Fitting a minibinder to a bacterial TNase-like protein

The site on this bacterial TNase-like domain-containing protein poses a problem of mixed chemistry. Aromatic and aliphatic side chains lie among serines, charged groups and loop backbone, and a binder that covers the oily parts must also make up for the water it strips from the polar ones.

The target sequence is: MIKKLSVLALISISSTAFAGNLDPNSAVFGTGVVYRVVDGDTMIVTADSRGVYDQLKGAATKNKEKKHFNDKYGSFKVRIGNINTPESVHRNQAKNTVEGKYASDYVKKNWEKQEVSFVCWDFGHYGRPICSLSSNGIDLGADLIEKGYSTYEYKWGKHPFLHSMYMKKMMEK

The 71-residue starting minibinder is: DLERIERLARRLAARTRGDPDEAHRRISAAVRRRGWEVAGRPVQADGGRRLFLMLQLEAPRVHYFSVPLER

All structures and outcomes here are computed, and no binding has been measured. Each step makes replacements in the working design, the best binder so far.

Step 1 puts leucine in place of Gly40, serine in place of Gly47, valine in place of Phe52 and methionine in place of Phe65, which weakens predicted binding. Of these binder residues, only Phe52, on the second strand, has substantial contacts, resting against the target's Phe29 and Val119. The variant cannot be placed reliably. Losing that ring is a plausible cause, but the replacements are not tested separately.

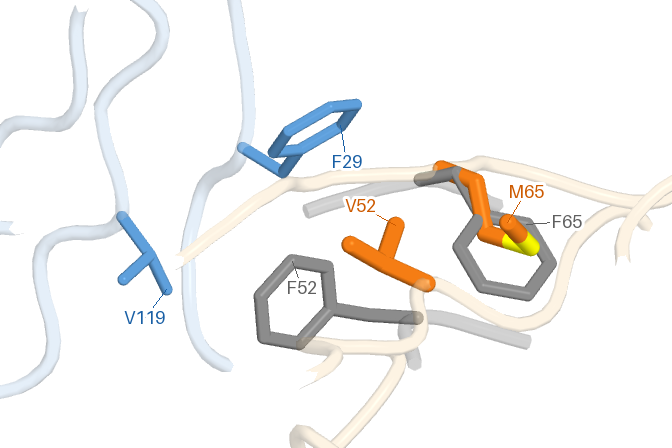
Valine in place of Phe52 and methionine in place of Phe65, overlaid on the earlier pose near target Phe29 and Val119, with old side chains gray, new ones orange and target residues blue. Throughout, dashed lines are the polar contacts of just the one model drawn; the discussion ignores those that don't recur across predictions.

After step 2, with alanine in place of Arg41, valine in place of Met54, arginine in place of Gln56 and proline in place of Ser66, the predicted affinity is lower. The original residues meet the target at Pro24, the Phe161 and Leu162 pair, Met165 and Phe29, respectively, and the new contacts are uncertain. Proline lacks a backbone amide hydrogen and may disturb the binder's third strand, though any of the replacements could contribute.

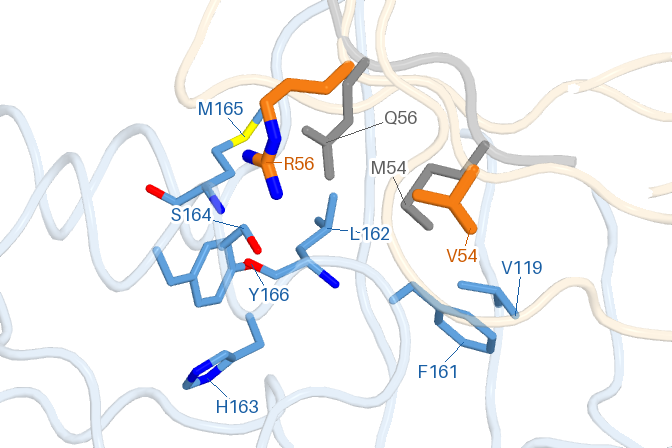
Valine in place of Met54 and arginine in place of Gln56, overlaid on the earlier pose near target Phe161, Leu162 and Met165.

Step 3 evaluates tryptophan in place of Val43, and this binder is expected to bind more weakly than the working design. The valine, on the first strand, touches target Pro24 and Phe161. No dependable complex emerges with tryptophan, whose indole may be too bulky for the space beside these loops.

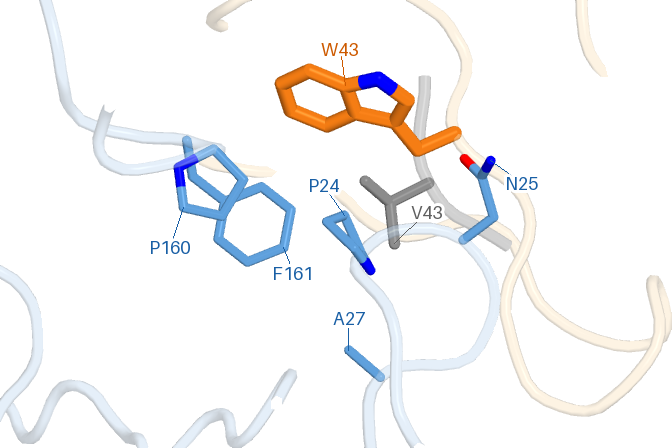
Tryptophan in place of Val43, near target Pro24 and Phe161.

The step 4 variant, with methionine in place of Ala39, is predicted to engage the target less strongly than the working design does. This first-strand alanine only grazes target Phe161 and Leu162. Methionine matches their hydrophobic character, yet the binder's position becomes uncertain, perhaps because the longer chain lacks room.

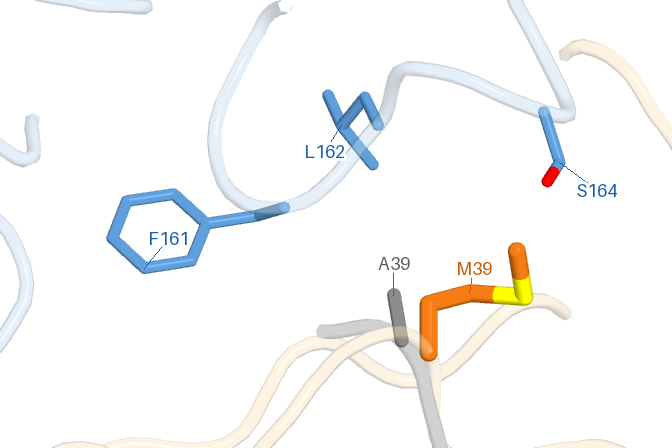
Methionine in place of Ala39, near target Phe161 and Leu162.

In step 5, with serine in place of Arg41, modelled engagement persists about unchanged. The arginine lies against target Pro24, whereas serine just brushes Asn25. Elsewhere, binder Ala39 settles against target Phe161 and binder Tyr64 against target Phe118, which may offset the loss. The working design keeps arginine.

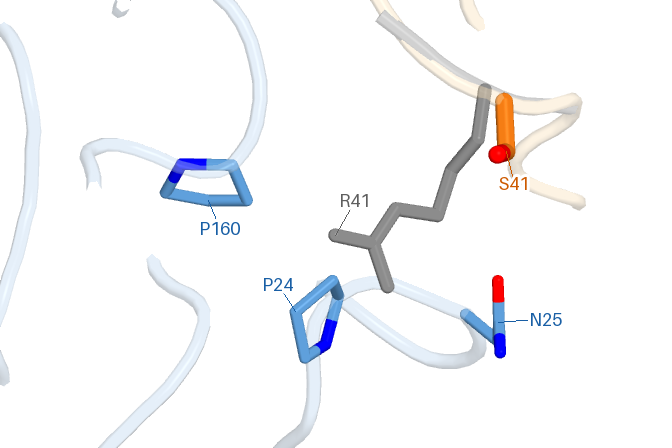
Serine in place of Arg41, near target Pro24 and Asn25.

In step 6, lysine in place of Ala59 weakens predicted binding. The alanine sits in a binder loop against Met165 of a target helix. The lysine's contacts are unresolved, but that helix also carries Lys168 and Lys169, so charge repulsion is a reasonable inference.

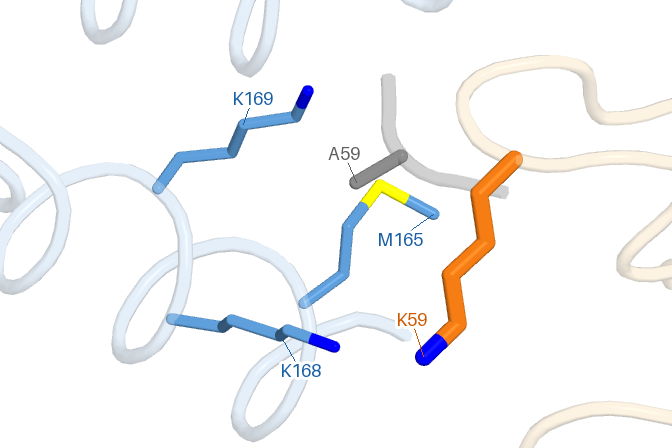
Lysine in place of Ala59, near target Met165, Lys168 and Lys169.

After step 7 puts glutamate in place of Val62, the computed affinity is lower. This third-strand valine shares a backbone hydrogen bond with target Gly137 and leans on Asp139 and Met165. The variant finds no convincing fit, possibly because a partly buried carboxylate beside the target's aspartate is costly.

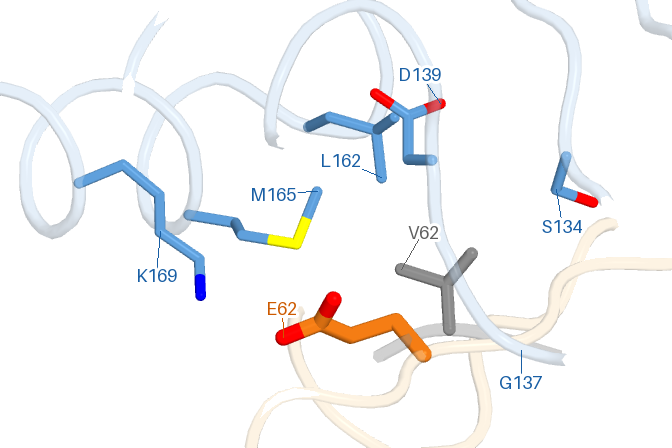
Glutamate in place of Val62, near target Gly137, Asp139 and Met165.

Step 8 evaluates valine in place of Met54 alone, and this binder is predicted to bind more strongly than the working design. Methionine reaches from the second strand to target Phe161 and Leu162, while valine touches only Phe161. The contacts do not explain the gain, although valine's preference for strands might. The result suggests that the loss in step 2 involves the other replacements. Val54 enters the working design.

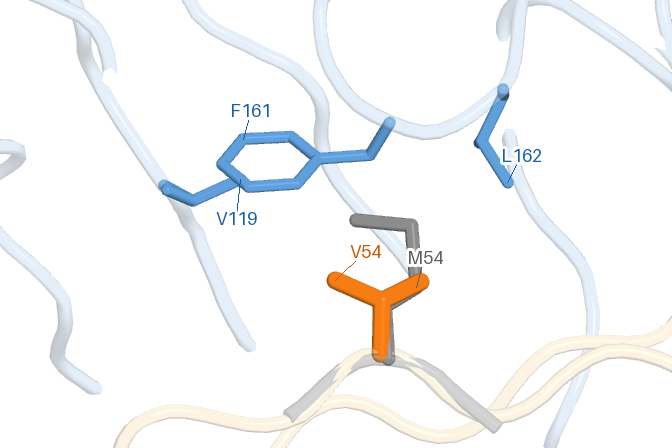
Valine in place of Met54, near target Phe161 and Leu162.

The step 9 variant, with tryptophan in place of Leu51, is expected to engage the target far less strongly than the working design does. This second-strand leucine makes no lasting target contact, and the variant cannot be positioned with confidence. The interface offers no explanation, but the large ring may upset the binder's own packing.

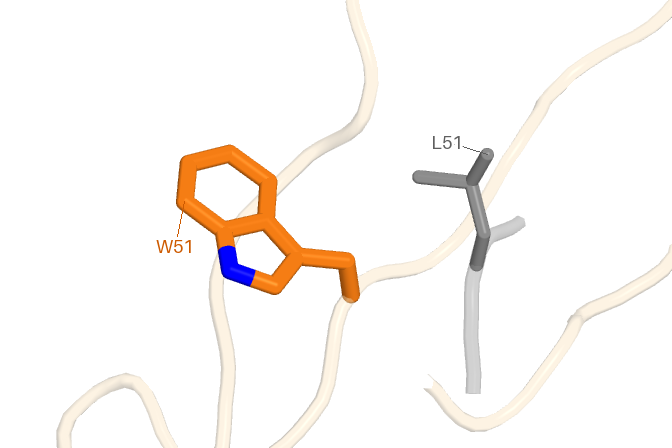
Tryptophan in place of Leu51, with no target residue close enough to draw.

In step 10, with methionine in place of Phe52, glycine in place of Val54, methionine in place of Phe65 and phenylalanine in place of Ser66, predicted engagement wanes sharply. Binder Phe52 covers target Phe29, Val119 and Phe161, and binder Val54 shares the contact with Phe161. The other two positions only skim target Phe29. The new contacts are unknown, but losing a ring and putting flexible glycine in a strand could both undermine this hydrophobic patch.

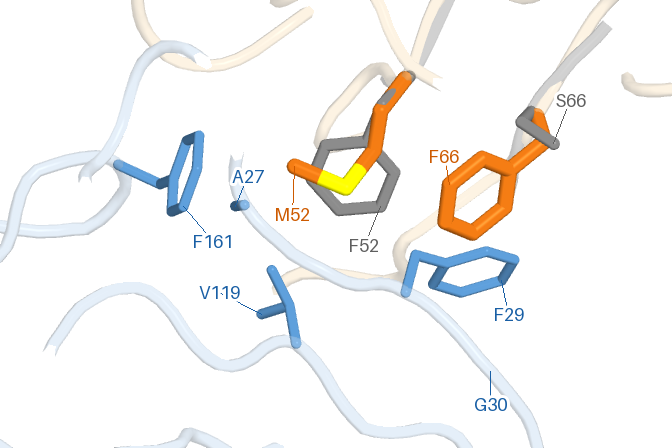
Methionine in place of Phe52 and phenylalanine in place of Ser66, overlaid on the earlier pose near target Phe29, Val119 and Phe161.

In step 11, threonine in place of Val62 greatly weakens predicted binding. The valine holds its backbone bond to target Gly137 and lies against Asp139, Leu162 and Met165. Threonine has nearly the same shape but exchanges a methyl for a hydroxyl, and it yields no reliable complex. In this setting the hydroxyl may lack a partner to repay the cost of burial.

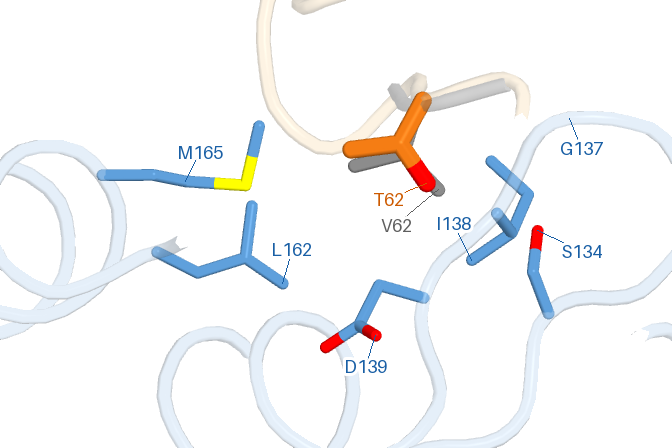
Threonine in place of Val62, near target Gly137, Asp139, Leu162 and Met165.

After step 12, with leucine in place of Ala59, isoleucine in place of both Pro60 and Val62, and arginine in place of Tyr64, the predicted affinity is much lower. Binder Ala59 meets the target helix, while binder Pro60 and Val62 make backbone bonds to target Asp139 and Gly137. The tyrosine spreads across target Phe29, Ser117, Val119 and Ser132 through Ser134, and hydrogen-bonds to Asp139. The variant's placement is uncertain. Arginine probably substitutes poorly for this broad ring, though its effect is not isolated.

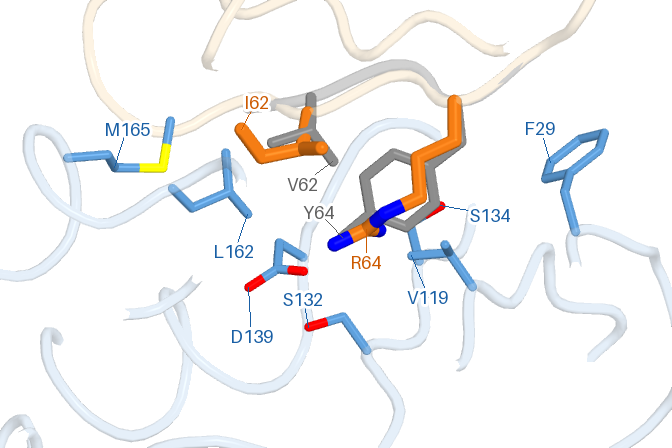
Arginine in place of Tyr64 and isoleucine in place of Val62, overlaid on the earlier pose near target Phe29, Val119, Ser134 and Asp139.

Step 13 evaluates serine in place of Pro42, glutamate in place of Gln56, histidine in place of Pro60 and threonine in place of Val62. This binder is predicted to bind far more strongly than the working design, and it sits differently on the target. Where Pro42 has no stable contact, Ser42 hydrogen-bonds to the backbone of target Ala27 and touches Phe29. Nearby, binder Gln44 now meets target Val28 and Phe29 and bonds to the latter's backbone. In exchange, binder Val43 and Phe52 leave target Phe161, and Phe52 also leaves target Val119.

Glu56 keeps the glutamine's contact with target Met165, and its charge may suit the lysines of that helix. His60 trades the proline's contacts, including the backbone bond to target Asp139, for the target's Met165, Lys168 and Lys169. Thr62 retains the bond to target Gly137 and adds one to Ser134. Given step 11, threonine seems to be accommodated only when the altered fit supplies its hydroxyl with a partner. No single replacement can take the credit, and all four enter the working design.

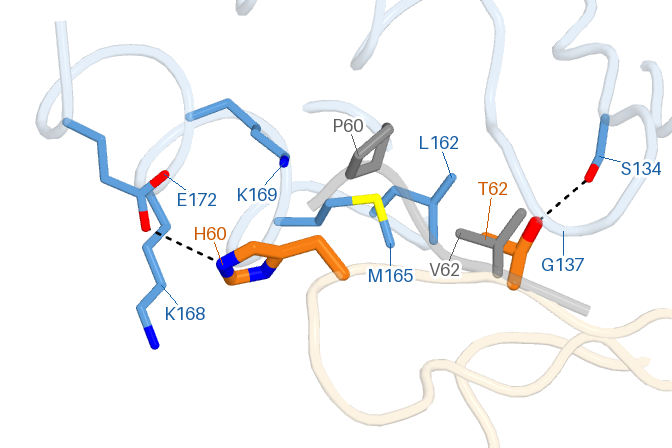
Threonine in place of Val62 and histidine in place of Pro60, near target Ser134, Gly137, Met165, Lys168 and Lys169.

The step 14 variant, with serine in place of Val43, is modelled to engage the target far less strongly than the working design does. The valine now has no persistent target contact. With serine the binder shifts, and its residues 42 and 43 form hydrogen bonds with the target loop at Pro24 and Asn25. However, binder Ser42 leaves target Phe29, and binder Gln44 loses both target Val28 and its bond to the Phe29 backbone. The new bonds apparently do not repay those losses.

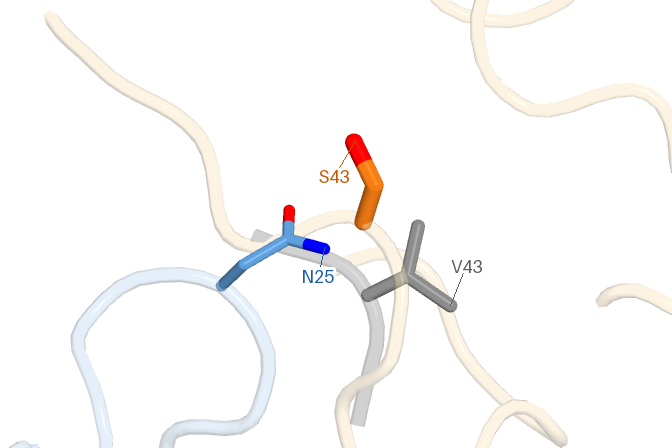
Serine in place of Val43, near target Asn25, with the earlier binder overlaid on the new pose.

In step 15, with tryptophan in place of Leu51 in the current working design, predicted engagement falls steeply. The leucine still has no regular contact with the target, and the variant again has no trustworthy placement. A similar loss in two settings is consistent with a role in the binder's own fold.

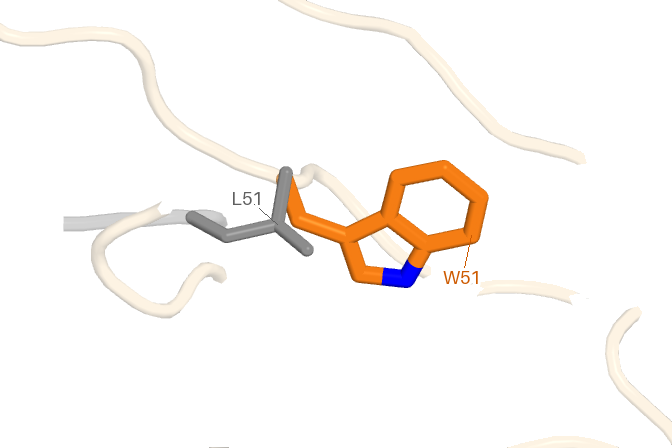
Tryptophan in place of Leu51, with no target residue within drawing range.

The best design overall comes from step 13. It carries Ser42, Val54, Glu56, His60 and Thr62, has a confidently modelled interface, and is predicted to bind far better than the start.

Its sequence is: DLERIERLARRLAARTRGDPDEAHRRISAAVRRRGWEVAGRSVQADGGRRLFLVLELEAHRTHYFSVPLER

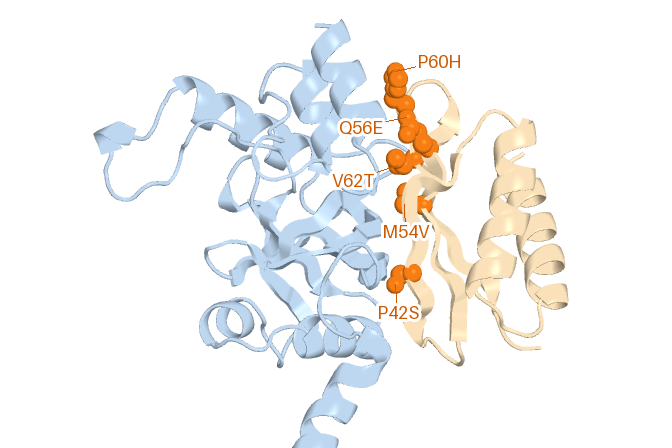
The final complex, with the target pale blue, the binder pale orange and the side chains that differ from the start as orange spheres.

The predictions favor a binder with a hydrophobic center and hydrogen bonds on either side. Aromatic Phe52 and Tyr64 and compact Val54 gather on target Phe29, with the tyrosine also covering target Val119. On one flank, polar Ser42 and Gln44 bond to the target backbone at Ala27 and Phe29. On the other, binder Arg61 and Thr62 bond to the target backbone at Asn136 and Gly137, while binder Glu56 and His60 meet the helix around target Met165. Position 62 suits a small branched side chain, with threonine favored only alongside its companion replacements.

The predictions also favor keeping the binder's Ala39, Val43 and Leu51, although the last two make no steady target contact in the final complex. They argue against added bulk at those positions, serine at 43, positive charge at 59 and negative charge at 62.